The target was a ferredoxin from a Candidatus Woesearchaeota archaeon, possibly one domain of the full protein: MPRYKITYDKEKCIGAMTCVANSPDSWEYDGDRKVNLKGAVFNKETQKYELIIESNDDRFEKDMDAATGCPVDGVIKIERLDD

The starting binder was a nanobody (VHH) of 117 residues: QVQLQESGGGLVQPGGSLRLSCAASGSLSSFIVEGWYRQAPGKQRELVAAIASKGRSGYADSVKGRFTISRDNAKNTVYLQMNSLKPEDTAVYYCTAIDKRTYEFYWGQGTQVTVSS

Modelled complex:
């Protein structure tokens, strides 16, 4: 099963909502023009939200589409953690 | 310049259905029509539905299972099919577009949806 880390730079988010559309299990509207990564923890050192997921290939594809479909570079990054 | 024109709103009884349309016109080369928001009087504007370039869609919990967003790329039009309407769905509905070059958001003028017996 894929295991991966999602890193989300909320400061750079412009509110395009493409991530909510691509991966609604991972992303939700925050009520104030941006989005939240569900279950993420804020990393004070990097100033970014982080979430580690171990899930199926379908969810990984959706999360990958959310990352690549974001119109702003560097907002959402995915790092594969499994071998 | 991009212009967004919402249509299809109106007065409907609870349990009824409406289909909203958002037609985009003007200089569209850098624009994506992406979703629907709504705002009831005295409330904050909230996301209703969003649609991505691959056709995947996401919904607010309050409308999930009742509303469907879709897109016709040939017509540069995004639709919101609203079924099983409730009085709580009463609001002005706005479609949105984003300019991928400048990251600016554009809103239509809105279309009123009123759900009342």
């Amino acid at each position: 099963m894929p295991r991966y880390k999602i890193t989300y730079d909320k400061e750079k988010c412009i509110g395009a909502m493409t991530c909510v559309a691509n991966s609604p299990d991972s992303w939700e509207y925050d009520g104030d023009r941006k989005v939240n990564l569900k279950g993420a923890v804020f990393n004070k050192e990097t100033q970014k939200y982080e979430l580690i997921i171990e899930s199926n290939d379908d969810r990984f594809e959706k999360d990958m589409d959310a990352a690549t479909g974001c119109p702003v570079d560097g907002v959402i990054k995915i790092e594969r953690l499994d071998d | 310049q991009v212009q967004l024109q919402e249509s299809g709103g109106g007065l409907v009884q609870p349990g009824g259905s409406l289909r909203l349309s958002c037609a985009a016109s003007g200089s569209l080369s850098s624009f994506i029509v992406e979703g629907w928001y709504r705002q009831a009087p005295g409330k904050q504007r909230e996301l209703v539905a969003a649609i991505a370039s691959k056709g995947r869609s996401g919904y607010a919990d309050s409308v999930k299972g009742r509303f469907t967003i879709s897109r016709d790329n040939a017509k540069n039009t995004v639709y919101l099919q609203m079924n099983s309407l409730k009085p709580e769905d009463t609001a002005v509905y706005y479609c949105t577009a984003i300019d991928k070059r400048t990251y600016e958001f554009y809103w239509g003028q809105g279309t009123q949806v009123t759900v009342s017996s």

Residues are numbered sequentially along each chain, not by an antibody scheme. Every structure and outcome described here was computed, and none was tested by experiment.

The site spanned several kinds of surface. The binder's third complementarity-determining region, CDR3, lay against target Ile14, Gly15, Ala16, Pro71 and Val72, a largely nonpolar patch whose edge CDR1 also reached. CDR2 met helical parts of the target, at Ala21, Asn22 and the charged Glu61, Lys62 and Asp65. The binder's framework covered target Met17 and Tyr29. Each mutation was made in the baseline, the best design up to that step, and compared with it.

## Step 1: p.Arg56Asn

Binder Arg56, in CDR2, rested against target Asn22 and Lys62 and formed salt bridges with target Glu61 and Asp65. The p.Arg56Asn variant, built from the starting design, was predicted to be much the weaker binder and was discarded. It could not be placed reliably on the target. Asparagine is polar but short and uncharged, so it probably could not replace the salt bridges.

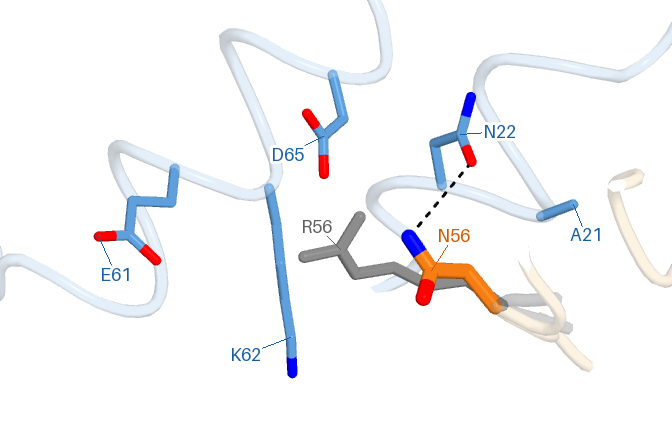
Close-up of p.Arg56Asn, with the old side chain gray, the new one orange, and target residues including Asn22, Glu61, Lys62 and Asp65 blue. Throughout, dashed lines are the polar contacts of just the one model drawn; the text goes by what most predictions agree on, which may be fewer bonds.

## Step 2: p.Arg56Leu

The mutation p.Arg56Leu exchanged the same salt-bridging arginine for a branched hydrocarbon. Its predicted effect was to reduce binding greatly, and the baseline stood. No dependable binding orientation emerged. Leucine can imitate the nonpolar stem of arginine, but it presumably offered nothing to the target's carboxylates.

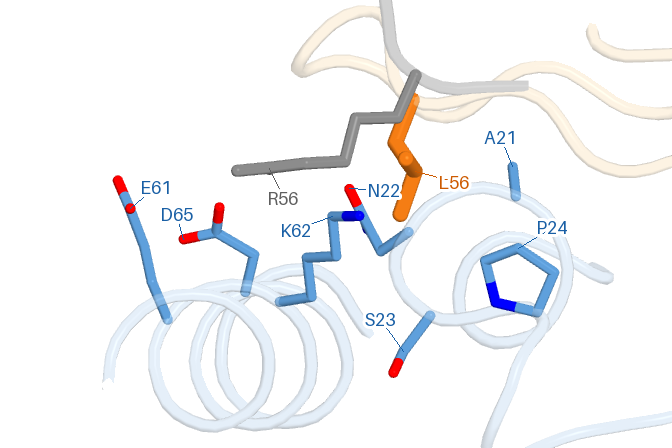
The p.Arg56Leu variant laid onto the earlier pose, near target Asn22, Glu61, Lys62 and Asp65.

## Step 3: p.Ala50Asp

The binder was changed by p.Ala50Asp in CDR2, where alanine only grazed target Met17 and Ala21. What followed was a severe impairment of predicted binding, and alanine was kept. The variant's position on the target was uncertain. A carboxylate is costly to strip of water, and these nonpolar neighbours were unlikely to repay that cost.

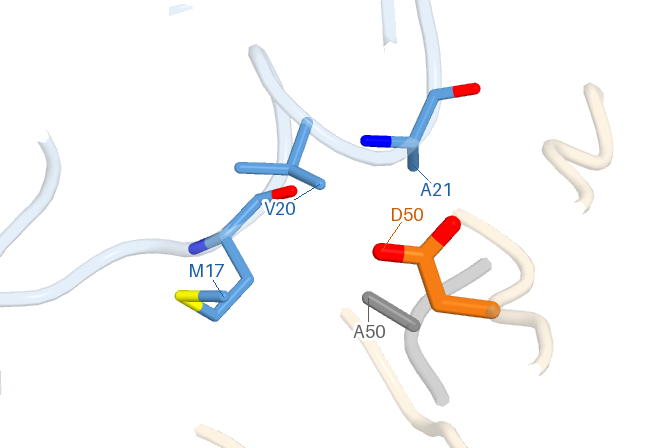
Close-up of p.Ala50Asp with target Met17, Val20 and Ala21.

## Step 4: p.Gly58Lys

Binder Gly58, also in CDR2, made faint contact with target Val20, Ala21 and Pro24. With p.Gly58Lys, the computed affinity fell steeply, and the mutation was dropped. There was no trustworthy complex to inspect. Glycine, having no side chain, may have allowed a close approach that a long, charged lysine prevented.

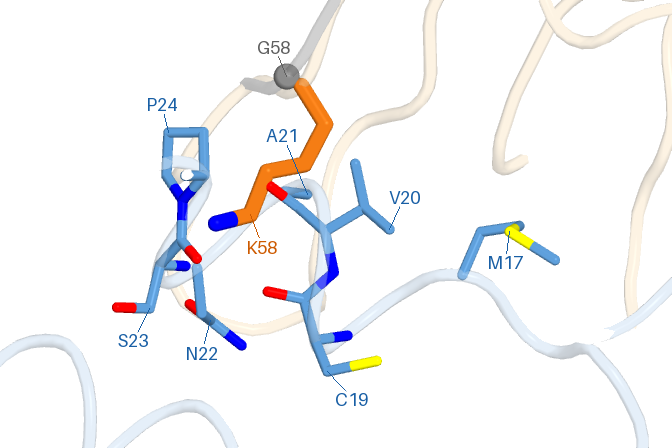
The p.Gly58Lys variant laid onto the earlier pose, beside target Val20, Ala21 and Pro24.

## Step 5: p.Tyr103Ile

Binder Tyr103, in CDR3, lay against target Ile14, Pro71 and Val72. The p.Tyr103Ile variant was predicted to be neither appreciably stronger nor weaker, so the baseline was unchanged. Isoleucine still reached target Ile14 and Pro71, though not Val72, and binder Ile98 gained contact with that proline. The nonpolar packing seemed to have been redistributed at little cost.

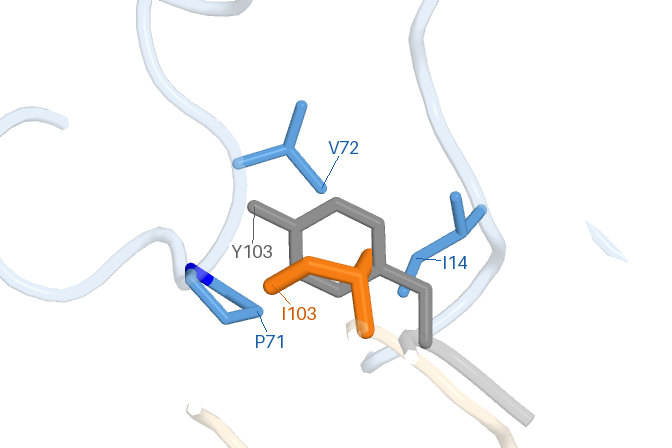
Close-up of p.Tyr103Ile with target Ile14, Pro71 and Val72.

## Step 6: p.Ser57Asp

The mutation p.Ser57Asp altered a CDR2 residue whose backbone was hydrogen-bonded to the backbone of target Ala21. It sharply reduced modelled binding and was not retained. No convincing arrangement of the complex was found. Although a main-chain bond does not directly involve the side chain, aspartate may have disturbed the loop shape that supported it, or brought unwelcome charge toward the target's acidic helix.

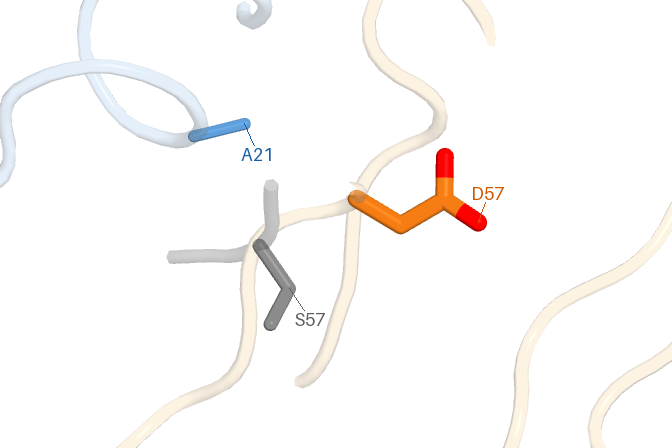
Close-up of p.Ser57Asp with target Ala21.

## Step 7: p.Arg56Ser

The binder was changed by p.Arg56Ser, which put a small hydroxyl side chain where arginine had paired with target Glu61 and Asp65. Predicted binding was badly impaired, and arginine stayed. The variant had no well-defined placement. Like asparagine, serine can form hydrogen bonds, but it probably lacked the necessary reach and charge.

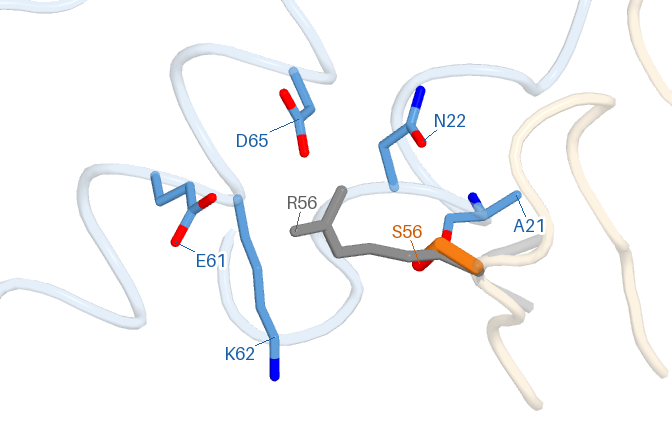
Close-up of p.Arg56Ser with target Asn22, Glu61, Lys62 and Asp65.

## Step 8: p.Glu34Ile

Binder Glu34, in CDR1, touched target Ala16. With p.Glu34Ile, predicted affinity stayed about where it was, and the mutation was not adopted. Isoleucine found no consistent partner. Binder Ile32 and Leu47 gained contact with target Thr18 and Val20, respectively, while binder Tyr103 lost target Ile14 and Val72, and binder Asp61 came near the similarly charged target Glu28. These gains and losses may have cancelled.

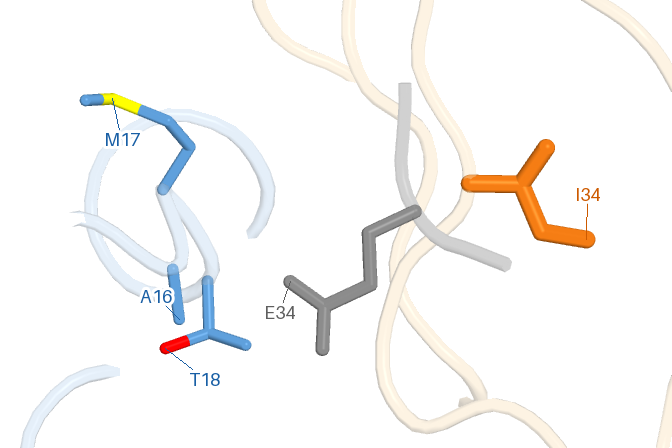
Close-up of p.Glu34Ile with target Ala16, Met17 and Thr18.

## Step 9: p.Tyr103Pro

The p.Tyr103Pro variant replaced the CDR3 ring that covered target Ile14, Pro71 and Val72. It was computed to bind about as well as the baseline, which remained in place. Proline kept contact with target Ile14 and Val72 but not Pro71. Apparently the loop tolerated a constrained backbone here and did not depend on an aromatic ring.

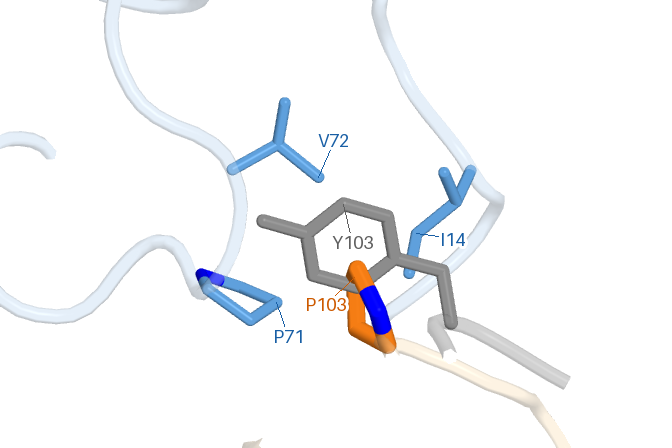
Close-up of p.Tyr103Pro with target Ile14, Pro71 and Val72.

## Step 10: p.Arg56Trp

The mutation p.Arg56Trp placed a broad indole ring where arginine had met target Asn22, Glu61, Lys62 and Asp65. Its effect was a large reduction in predicted binding, and it was set aside. The binding geometry was unresolved. Bulk, it seemed, was no substitute for a flexible side chain ending in a positive charge.

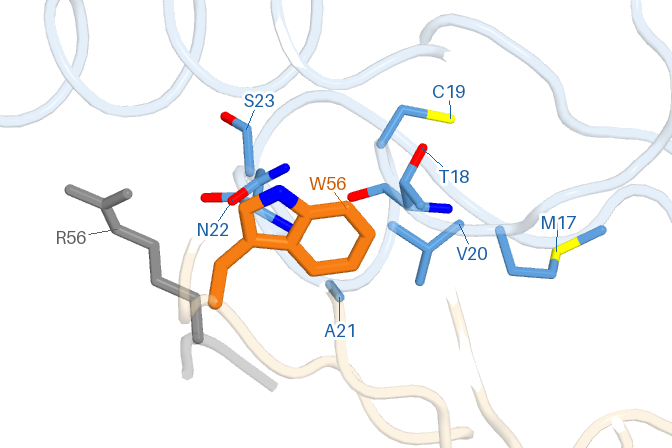
The p.Arg56Trp variant laid onto the earlier pose, with target residues Met17 through Ser23.

## Step 11: p.Ile98Phe

The binder was changed by p.Ile98Phe in CDR3, where isoleucine rested on target Ile14. What followed was a large enhancement of predicted binding, and this variant became the baseline.

Phenylalanine kept target Ile14 and also reached Ala16 and Pro71. Binder Ile32 gained contact with target Thr18, while binder Tyr103 lost target Val72. Like charges also drew close, binder Arg56 to target Lys62 and binder Lys64 to target Lys38. The flat ring probably spanned the nonpolar patch well enough to outweigh those drawbacks.

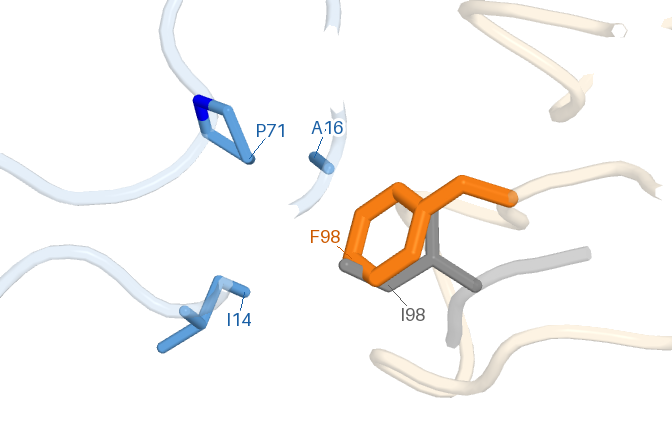
Close-up of p.Ile98Phe with target Ile14, Ala16 and Pro71.

## Step 12: p.Ile32Tyr

In the new baseline, binder Ile32 of CDR1 sat against target Thr18 and Pro71. With p.Ile32Tyr, the expected affinity fell, and isoleucine was kept. Tyrosine preserved those contacts and added target Gly69, so the contacts alone did not explain the loss. Touching more of a target need not mean fitting it better.

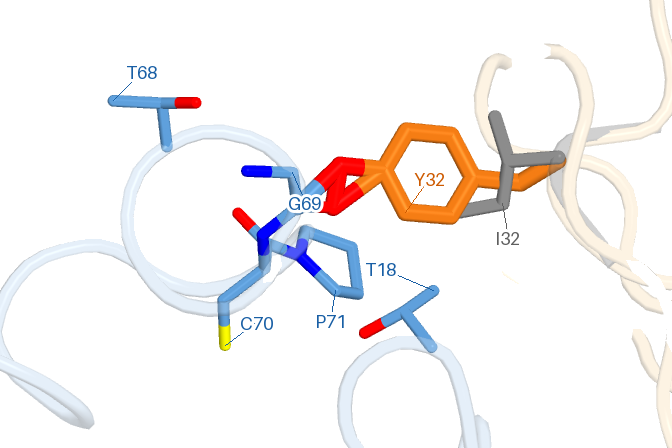
Close-up of p.Ile32Tyr with target Thr18, Gly69 and Pro71.

## Step 13: p.Val33Ile

Binder Val33, in CDR1, leaned on target Thr18. The p.Val33Ile variant, larger by a single methylene group, was predicted to be a far weaker binder and was discarded. Isoleucine made no persistent target contact, and the neighbouring binder Ile32 also parted from target Thr18. The extra bulk may have shifted this stretch of the loop.

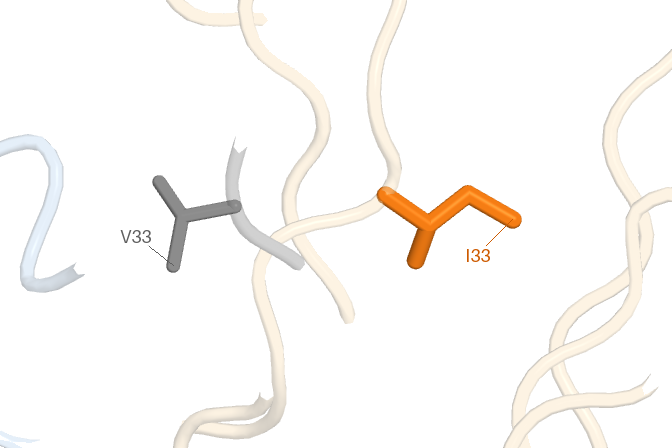
Close-up of p.Val33Ile with the old binder laid onto the new pose and no target residue near enough to be drawn.

## Step 14: p.Tyr103His

Binder Tyr103 now contacted target Ile14 and Pro71 and formed a hydrogen bond to the backbone of that proline. The mutation p.Tyr103His did essentially nothing to predicted binding, and tyrosine remained. Histidine only brushed target Ile14, Pro71 and Val72. Together with the isoleucine and proline results, this suggested that the contacts at binder position 103 contributed little.

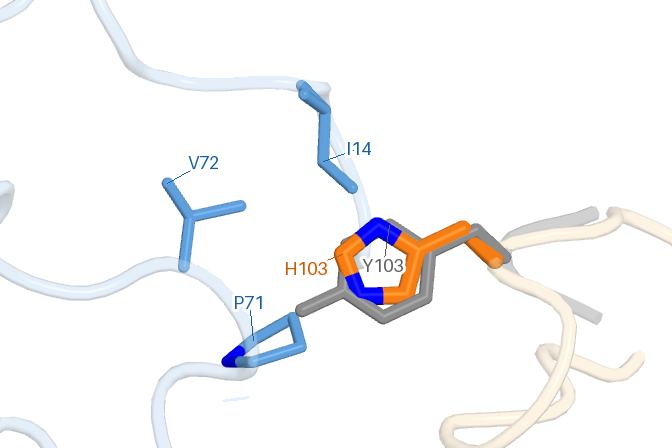
Close-up of p.Tyr103His with target Ile14, Pro71 and Val72.

## Step 15: p.Phe98Trp

The binder was changed by p.Phe98Trp, enlarging the ring that lay across target Ile14, Ala16 and Pro71. Computed binding was heavily impaired, so phenylalanine stayed. Tryptophan held target Ile14 and Ala16 but lost Pro71, and binder Phe105 came away from target Gly15 and Ala16. The larger ring probably fitted poorly and displaced its CDR3 neighbour.

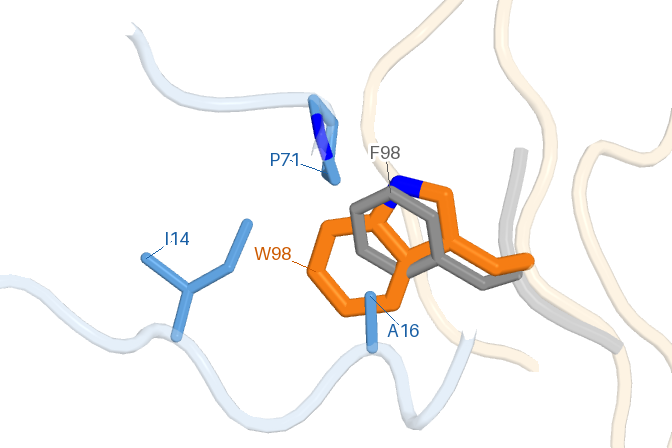
Close-up of p.Phe98Trp with target Ile14, Ala16 and Pro71.

## Step 16: p.Val33Ser

The mutation p.Val33Ser put a smaller, polar residue where valine had touched target Thr18. Predicted affinity rose, and the variant, carrying both Ser33 and Phe98, became the baseline. In place of the packing contact, serine formed a hydrogen bond to the backbone of target Ala16. A small hydroxyl group probably suited this confined spot better than a branched hydrocarbon, consistent with the earlier result for isoleucine.

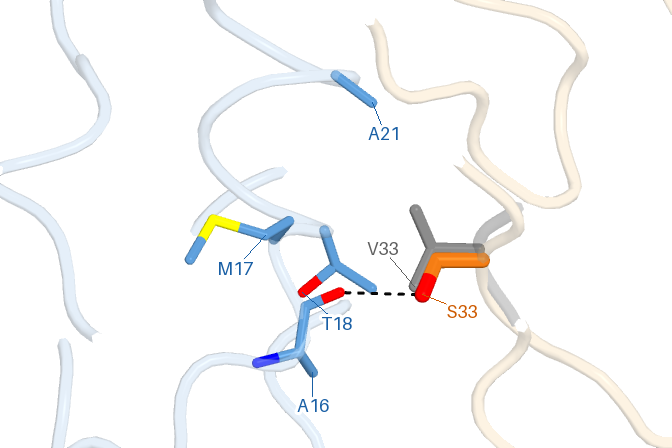
Close-up of p.Val33Ser with target Ala16, Met17, Thr18 and Ala21.

## Step 17: p.Arg56Glu

The p.Arg56Glu variant, built from this baseline, reversed the charge of the residue paired with target Glu61 and Asp65. It was modelled as a much weaker binder and was rejected. Glutamate merely skimmed target Ala21, Asn22 and Lys62. Binder Arg45 lost a backbone hydrogen bond with target Tyr29, and binder Tyr103 lost its packing against target Pro71. Removing the salt bridges, perhaps with added repulsion, appeared to loosen distant parts of the interface too.

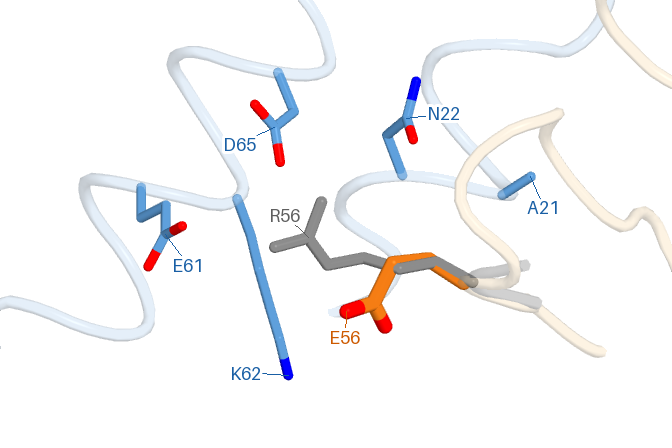
Close-up of p.Arg56Glu with target Ala21, Asn22, Glu61, Lys62 and Asp65.

## Step 18: p.Ala52Leu

Binder Ala52, in CDR2, lightly touched target Thr18, Ala21 and Asn22. The effect of p.Ala52Leu was to reduce predicted binding drastically, and the baseline stood. The variant could not be positioned with confidence. Alanine's light contact probably reflected a narrow space with no room for leucine.

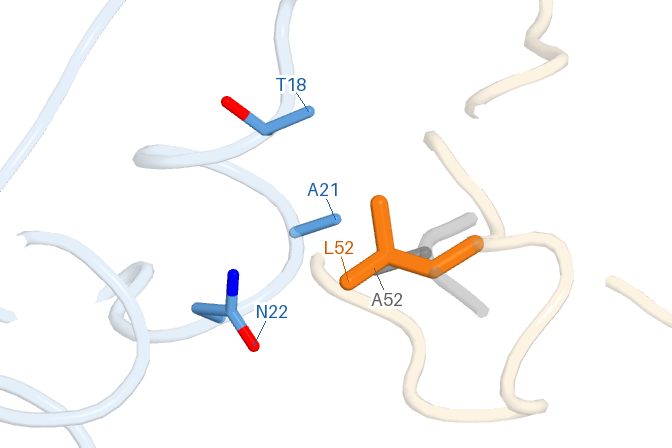
Close-up of p.Ala52Leu with target Thr18, Ala21 and Asn22.

## Step 19: p.Phe98Met

The binder was changed by p.Phe98Met, substituting a flexible chain for the ring on target Ile14, Ala16 and Pro71. A large impairment of predicted binding followed, and phenylalanine was retained.

Methionine, like tryptophan, kept target Ile14 and Ala16 but missed Pro71. Binder Tyr103 gained contact with target Ile14, but binder Ile32 and Arg56 no longer rested on target Thr18 and Lys62, respectively, and the hydrogen bond between binder Arg45 and target Tyr29 disappeared. The patch seemed to require a particular shape as well as nonpolar character.

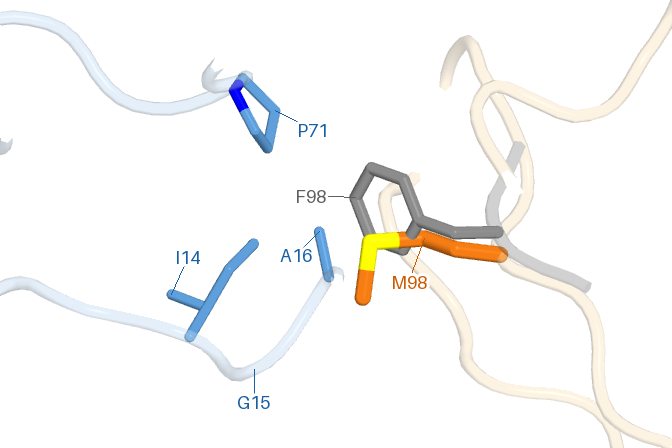
Close-up of p.Phe98Met with target Ile14, Gly15, Ala16 and Pro71.

The best design overall carried p.Val33Ser + p.Ile98Phe. It was predicted to bind far better than the starting design, and its interface was modelled with confidence.

Its sequence was: QVQLQESGGGLVQPGGSLRLSCAASGSLSSFISEGWYRQAPGKQRELVAAIASKGRSGYADSVKGRFTISRDNAKNTVYLQMNSLKPEDTAVYYCTAFDKRTYEFYWGQGTQVTVSS

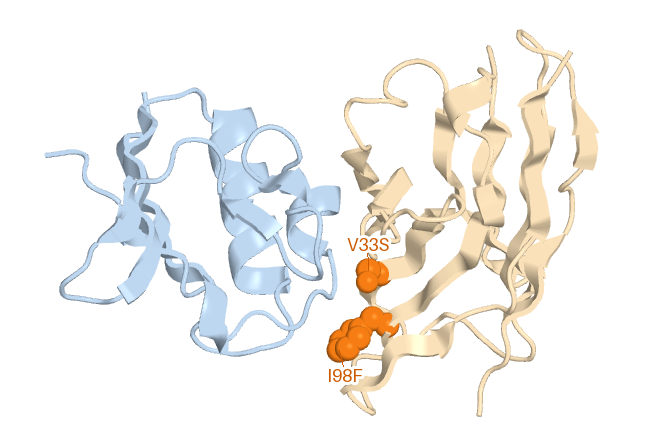
The whole final complex, with the target pale blue, the binder pale orange, and the side chains of binder Ser33 and Phe98 as orange spheres.

Against this target, the predictions favored phenylalanine at binder position 98, spanning target Ile14, Ala16 and Pro71, and a small hydrogen-bonding residue, serine, at binder position 33 beside the backbone of target Ala16. They also favored a long, positive side chain at binder position 56, where arginine paired with target Glu61 and Asp65. Around these, binder Ile32 and Phe105 extended the nonpolar cover, binder Ser57 bonded to the backbone of target Ala21, and the framework met target Met17 and Tyr29, although Phe105 and the framework were never mutated. Binder positions 34 and 103 tolerated the substitutions tried.

The predictions disfavored removing the positive charge at binder position 56, using an aliphatic chain or a larger ring at 98, and adding bulk at 32 or 33. They likewise argued against aspartate at binder positions 50 and 57, leucine at 52 and lysine at 58. Where CDR2 passed close to target Ala21, they favored keeping the side chains small and uncharged.